Nanobody variants against a DUF2750 domain-containing protein

The target is a DUF2750 domain-containing protein: MSQSGAEAAAFFRDVSQNSAVWLVRDDDGSPTHLSADGTRSLPFWSTSSRAQRAAKIWGHGLRIDSMALDTWCDHVLPDAARDGLVIGINWSGPRLVGWSFTPDEVVNRLAAARTVT

The starting binder is a nanobody, numbered sequentially along its chain: EVQLVESGGGVVQPGGSLRLSCAASGFLLSISNLYWYRQAAGIERELIASIRSNGRIDYVKSVKGRFTISRDNSENTMYLQMNSLRAEDTGLYYCAKARFGFGGGERLSPDDYLYWGQGTLVTVSS

Folding the sequences together gives this model.
């Protein structure tokens, strides 16, 4: 299993357990990644330490922040869908690689993670 | 459905004051980057004030010290208090909300990343 797959699985477990989602940002907001096919990803992290590592790698004076899982699900995911964004999940490594999912798929995976307990 | 509805515009003499409101629905102000723009006849919309989701506030030089942006998250409403109004402040005033995900030095034009209200007219006349 790739490190990206393990990091994605950890995301859904961690946010369900801790009820929080982490991000990196500056005063203007969070950065995105534009893929060659025109898909734009907005990334999030499941722990503060993951977000801190990502902020250092990304650079540009980014710092970490967090929000409650319920706020993220109820407001951020629908807004991201409206904005045409997909959700990056626990991106890591020197290139910040990782999976992206549609907001709907994120909701489905969160529901599945909840049933594990 | 993002909606932004401006109100509080009107006719006022130079030196007067107005308070504009921007009632938001379909999103939370507290997690959004928000802006006031104005547009005089025949001119492009001009950014005049911003309040970021983290609470940072910025003003352009022409309004700094005279205008105050604020928000009331419990009412999901943003405000612009305008004091010491001048004839050159006349125009349509718009509130706007940024789409998510444009930090880290990313540069997009306002038309590509903002949702807009309908505008409220402010007329400053002697």
């Amino acid at each position: 299993m790739s490190q990206s797959g393990a990091e994605a699985a950890a995301f859904f477990r961690d946010v369900s357990q801790n009820s929080a989602v982490w991000l990196v940002r500056d005063d203007d907001g969070s950065p995105t990644h534009l893929s060659a096919d025109g898909t734009r990803s907005l990334p999030f992290w499941s722990t503060s330490s993951r977000a801190q590592r990502a902020a250092k790698i990304w650079g540009h004076g980014l710092r970490i922040d967090s929000m409650a899982l319920d706020t993220w699900c109820d407001h951020v995911l629908p807004d991201a869908a409206r904005d045409g964004l997909v959700i990056g999940i626990n991106w890591s490594g020197p290139r910040l690689v990782g999976w992206s999912f549609t907001p709907d798929e994120v909701v489905n995976r969160l529901a599945a993670a909840r049933t594990v307990t | 459905e993002v909606q932004l509805v401006e109100s509080g515009g009107g006719v006022v003499q130079p030196g007067g004051s107005l308070r504009l409101s921007c009632a938001a629905s379909g999103f939370l102000l507290s997690i959004s980057n928000l802006y006031w723009y104005r547009q005089a006849a025949g001119i492009e919309r001009e950014l005049i004030a911003s309040i970021r989701s983290n609470g940072r506030i910025d003003y352009v030089k022409s309004v700094k010290g005279r205008f105050t942006i604020s928000r009331d998250n419990s009412e999901n409403t943003m405000y612009l208090q305008m004091n010491s109004l001048r004839a050159e402040d006349t125009g349509l005033y718009y509130c706007a909300k940024a789409r998510f995900g444009f930090g880290g030095g990313e540069r997009l034009s306002p038309d590509d990343y903002l949702y807009w209200g309908q505008g409220t007219l402010v007329t400053v006349s002697s």

All structures and binding effects described here are computed predictions, not laboratory measurements.

1. What does p.Leu28Gln do in the binder's CDR1? It brings a large predicted loss. Leu28 rests against His75 on a target helix, and the mutant has no reliable pose. Glutamine's polar amide is probably a poor substitute for a hydrophobic side chain beside that ring. The starting sequence remains the working design.

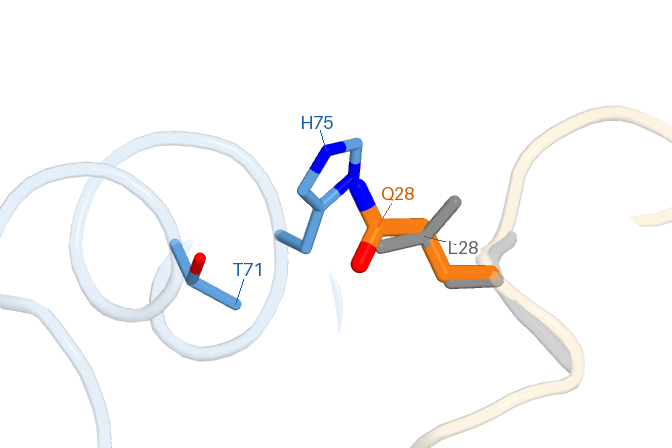
The p.Leu28Gln mutant laid onto the earlier pose, with the old side chain gray, the new one orange, and target Thr71 and His75 blue. Throughout, dashed lines are the polar contacts of just the one model drawn; the text follows the consensus of the predictions, so the two can differ.

2. How does p.Gly26Lys/p.Asn54Asp fare? The result is a predicted loss, with no dependable pose. Binder Gly26, in CDR1, only grazes target Asp79 and Arg82, while Asn54, in CDR2, lies against target Arg25 and hydrogen-bonds to Asp27. A new carboxylate could repel Asp27, though the lysine may share responsibility.

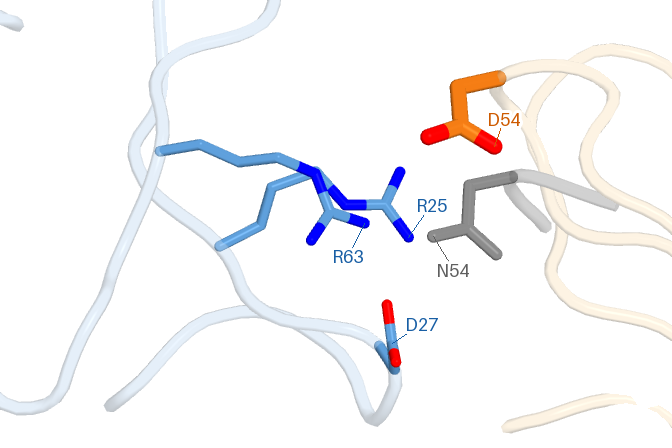
The p.Asn54Asp replacement beside target Arg25, Asp27 and Arg63.

3. What follows from p.Ser30Arg/p.Ser109Gly, in CDR1 and CDR3? A large loss is predicted, and the mutant cannot be placed with confidence. Neither binder serine has a consistent partner on the target, so the contacts do not explain this result.

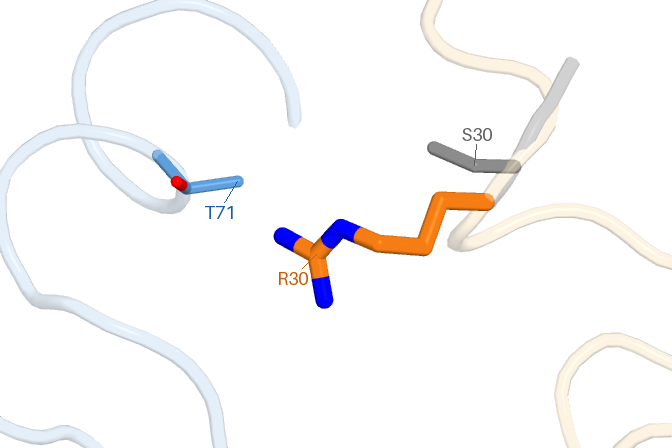
The binder's p.Ser30Arg replacement, shown with target Thr71.

4. Does p.Asn54Ser make a difference in CDR2? It gives a predicted gain and enters the working design. Serine keeps the hydrogen bond to target Asp27 and nestles against that residue instead of Arg25, while binder Arg52 loses its bond to the Asp27 backbone. A shorter neutral donor may fit this acidic loop more comfortably.

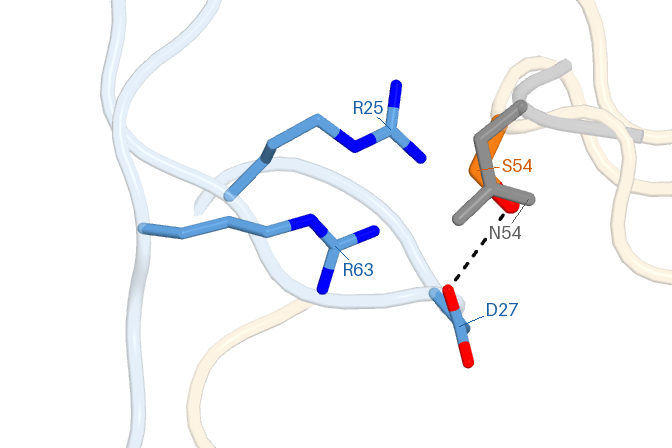
The p.Asn54Ser replacement with target Arg25, Asp27 and Arg63.

5. What about p.Ser54Asn/p.Tyr115His? This mutant shows a predicted loss. Asn54 still hydrogen-bonds to target Asp27, as does His115, in CDR3, to target Asp83. Binder Lys97 gains a salt bridge to target Asp79 and binder Phe102 a backbone bond to target Gly29, but binder Ile31 leaves target His75. Undoing the previous replacement plausibly contributes; histidine's share is unknown.

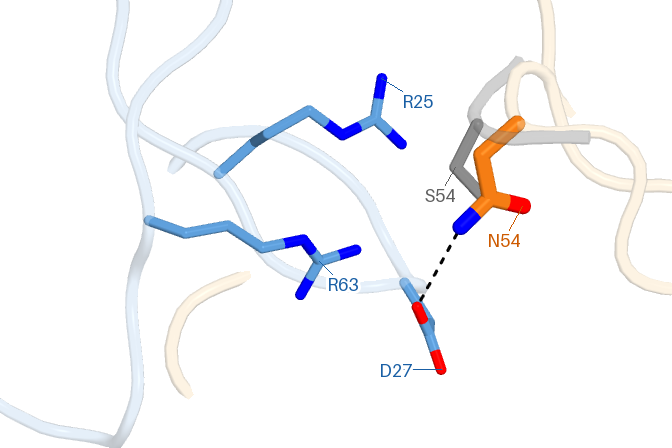
The p.Ser54Asn replacement near target Arg25, Asp27 and Arg63.

6. What happens when p.Phe100Ala/p.Phe102Ser removes two rings from CDR3? The pair yields a predicted gain and is carried forward. Phe100's packing against target Val76 and Asp79 disappears, as does binder Ile31's against target His75. Yet Ala100 still bonds to target Asp83, and Ser102 to target Ser30. Both hydrogen bonds use the binder's backbone, which may be why the rings are dispensable, but neither replacement can be credited alone.

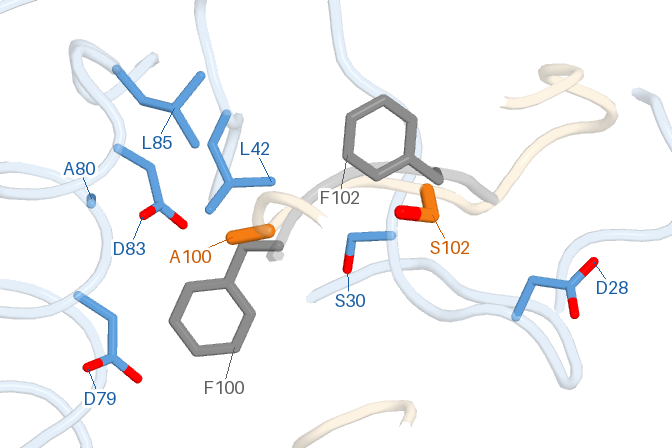
The p.Phe100Ala/p.Phe102Ser replacements amid target residues including Ser30, Asp79 and Asp83.

7. How does CDR3 respond to p.Gly104Asp? The predicted loss is large. Gly104 hydrogen-bonds through its backbone to target Asp26, whereas the mutant finds no convincing pose. Aspartate would bring like charges together and restrict a flexible stretch of loop, and either could matter.

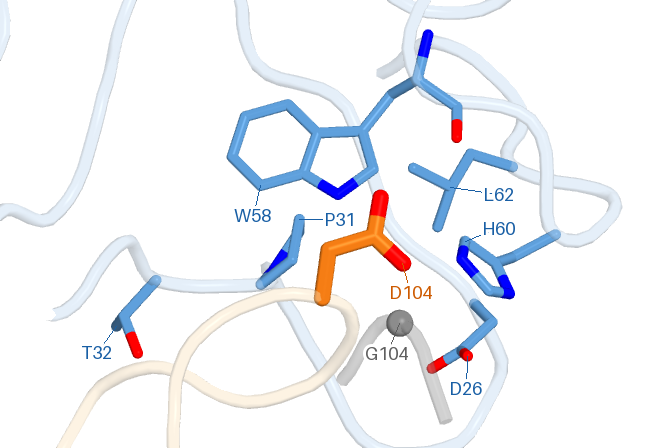
The p.Gly104Asp mutant laid onto the earlier pose, near target Asp26, Pro31 and Thr32.

8. Where does p.Asn33Ser/p.Gly101Glu lead? It leads to a large predicted loss. In CDR1, Asn33 bonds to the backbone of target Asp28, while the shorter serine holds no lasting contact. In CDR3, Gly101 only brushes target Ser30, Thr32 and Leu42, and glutamate presses against target Gly29. The missing bond or the added charge near an acidic loop could be responsible.

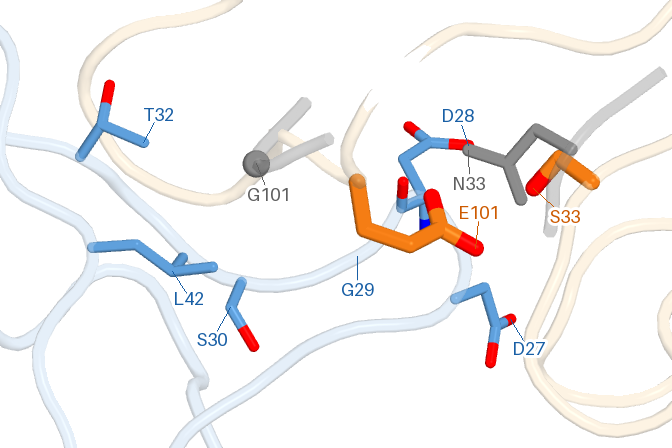
The p.Asn33Ser/p.Gly101Glu replacements with target residues including Asp28, Gly29 and Ser30.

9. What is the effect of p.Ser102His? On its own, it causes a large predicted loss. The backbone bond from binder Ser102 to target Ser30 gives way to glancing contacts with Asp28 and Ser30. Binder Ser54 also stops packing against target Asp27, and binder Glu106 loses its hydrogen bond to target Thr32. The loop seems to shift, though bulk alone cannot be the reason, since phenylalanine here keeps the backbone bond.

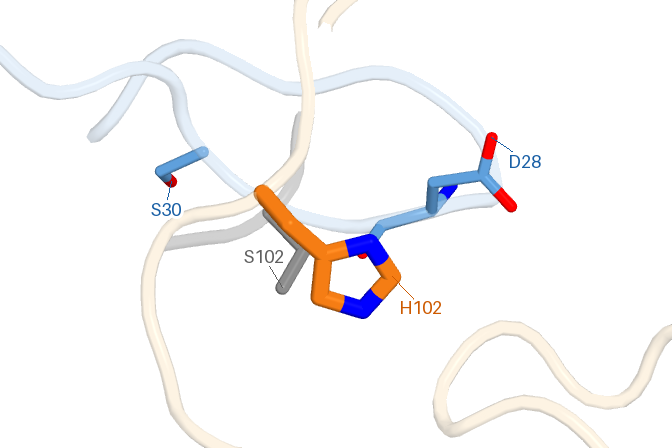
The p.Ser102His replacement beside target Asp28 and Ser30.

10. How does p.Ser53Met/p.Tyr115Arg compare with the working design? It registers a large predicted loss, and its pose is uncertain. Binder Ser53, in CDR2, hydrogen-bonds to Arg25 on a target strand, and binder Tyr115 to Asp83 on a target helix. Methionine lacks serine's hydroxyl and arginine differs from tyrosine in shape and charge, so either bond may suffer.

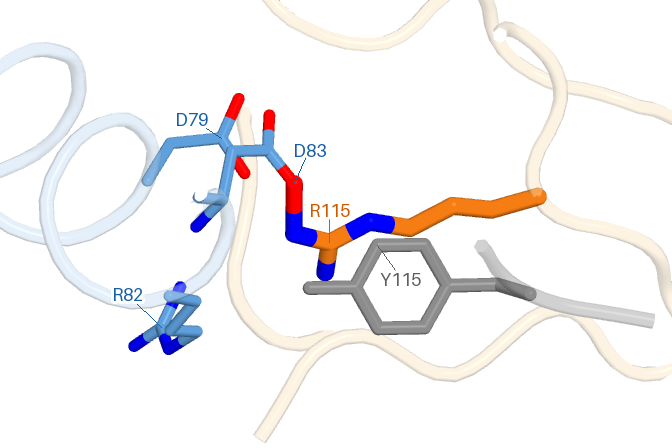
The p.Tyr115Arg replacement with target Asp79, Arg82 and Asp83.

11. What comes of giving two glycines side chains with p.Gly26Lys/p.Gly103Ala? A large predicted loss follows, without a trustworthy pose. In the working design, Gly26 bonds through its backbone to target Arg82, and Gly103 to the backbone of target Ser30. Side chains might disturb either arrangement. Both mutants carrying Lys26 lose, but neither isolates it.

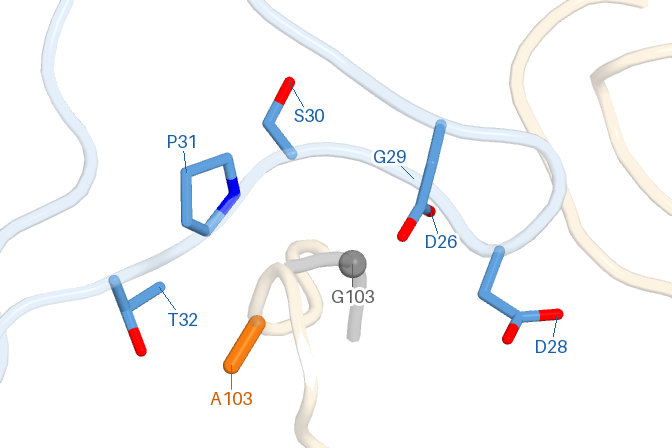
The p.Gly103Ala replacement by target residues including Asp26, Gly29 and Ser30.

12. Does p.Arg52Lys/p.Arg99Thr change the picture? Yes, by a large predicted loss. Lys52 retains the salt bridge to target Asp28 without arginine's packing against Asp27 and Asp28. In CDR3, Thr99 still touches target Asp83 but no longer meets the like-charged target Arg40. Although binder Tyr115 gains contact with target Arg82, binder Ser54 loses its bond to Asp27, and binder Glu106 its links to target Thr32 and Arg40. These losses may outweigh any relief from repulsion.

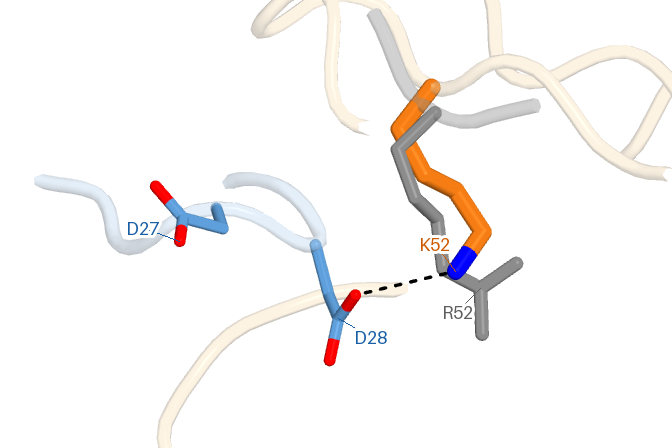
The p.Arg52Lys replacement beside target Asp27 and Asp28.

13. What does p.Ser53Pro/p.Ala100Gly produce? The prediction is a large loss, with no well-defined placement on the target. Proline removes the hydroxyl from a position that bonds to target Arg25 and constrains CDR2, while glycine may loosen the CDR3 backbone that bonds to target Asp83. Their effects cannot be separated.

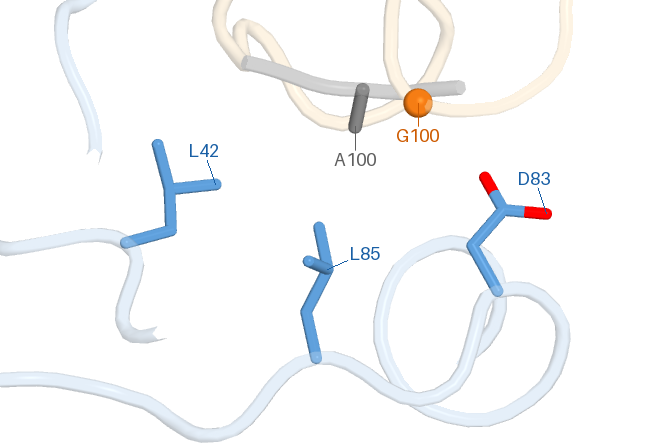
The p.Ala100Gly replacement with target Leu42, Asp83 and Leu85.

14. How does p.Ala100Phe/p.Gly103Arg turn out? It ends in a predicted loss. Phe100 keeps the backbone bond to target Asp83 and lies against Val76, Asp79 and Leu85. Arg103 trades the backbone bond to target Ser30 for a salt bridge to Asp26 and packing along that loop. Meanwhile, binder Gly104 loses its bond to Asp26, and binder Glu106 its links to target Thr32 and Arg40. Two bulky additions may be more than CDR3 accommodates.

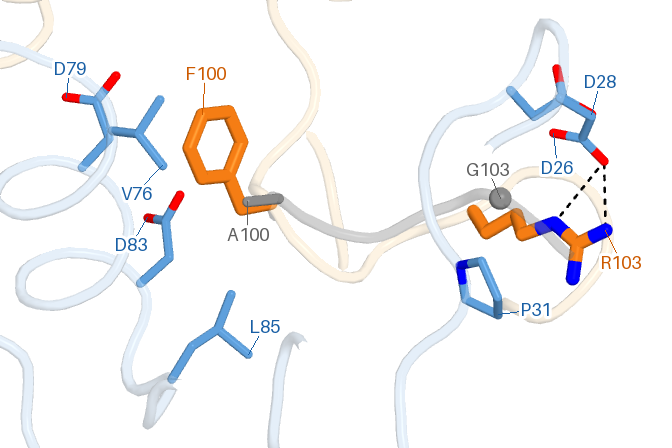
The p.Ala100Phe/p.Gly103Arg replacements among target residues including Asp26, Val76 and Asp83.

15. And the combination p.Arg52Lys/p.Ala100Phe? Here there is a large predicted loss. Lys52 keeps only the salt bridge to target Asp28, and binder Ser54 loses its bond to target Asp27. Phe100 meets target Leu42 and Val76 while still bonding to Asp83. Extra hydrophobic contact evidently does not ensure a better prediction.

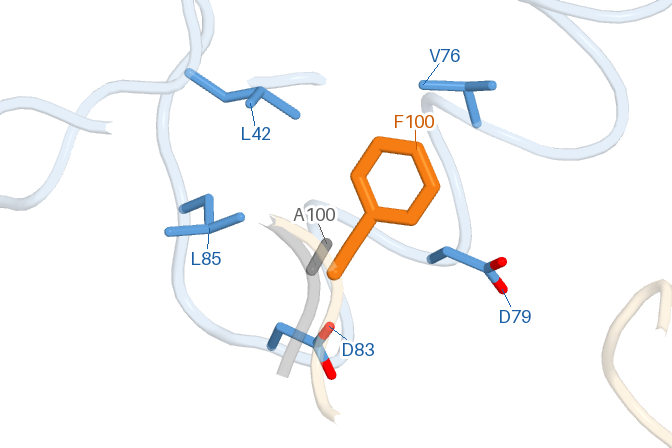
The p.Ala100Phe replacement near target Leu42, Val76 and Asp83.

16. What results from p.Arg52Lys/p.Gly103Arg? This pairing delivers a predicted gain and becomes the working design. Lys52 keeps the salt bridge to target Asp28. Arg103 gives up glycine's backbone bond to target Ser30, but bridges to Asp26 and lies along Gly29 and Ser30. Binder Ile31 returns to target His75 and binder Ala100 settles against target Asp79 and Asp83, although binder Ser54, Gly104 and Glu106 lose hydrogen bonds. Added positive charge plausibly suits the acidic loop. Each replacement also appears in a losing mutant with Phe100, suggesting that their company matters.

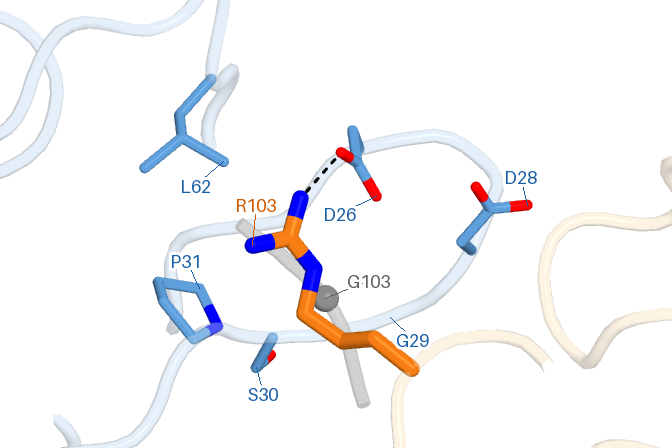
The p.Gly103Arg replacement with target residues including Asp26, Gly29 and Ser30.

The best design overall carries p.Arg52Lys/p.Asn54Ser/p.Phe100Ala/p.Phe102Ser/p.Gly103Arg, with a confidently modelled interface and a large predicted gain over the start: EVQLVESGGGVVQPGGSLRLSCAASGFLLSISNLYWYRQAAGIERELIASIKSSGRIDYVKSVKGRFTISRDNSENTMYLQMNSLRAEDTGLYYCAKARAGSRGGERLSPDDYLYWGQGTLVTVSS

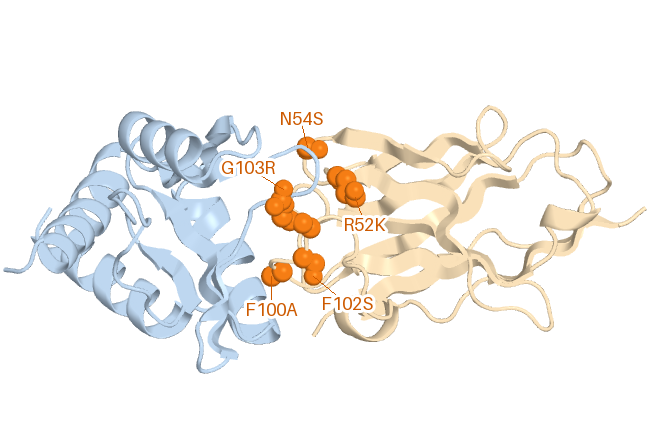
The whole final complex, with the target pale blue, the binder pale orange, and side chains that differ from the start as orange spheres.

Around the target's acidic Asp26 to Asp28 loop, the predictions favor positive and neutral polar side chains. Binder Lys52 and Arg103 supply salt bridges, Arg56 adds packing, and Asn33 and Ser54 bond to the loop's backbone. Next door, the binder's small Ser53 bonds to target Arg25.

On the target's helical side, they favor hydrophobic binder Leu28 and Ile31 against target His75, with binder Val2 and the Gly26 backbone meeting target Arg82. Target Asp83 is held by the binder's positive Arg99, its hydrogen-bonding Tyr115 and the backbone of Ala100. Small residues at binder positions 100 and 102 are preferred as a pair.

The clearest things to avoid in the binder are glutamine at 28, histidine at 102 and aspartate at 104, each a large predicted loss alone. Paired replacements argue more tentatively against adding other acids near the acidic loop, placing lysine at 26 or restoring phenylalanine at 100.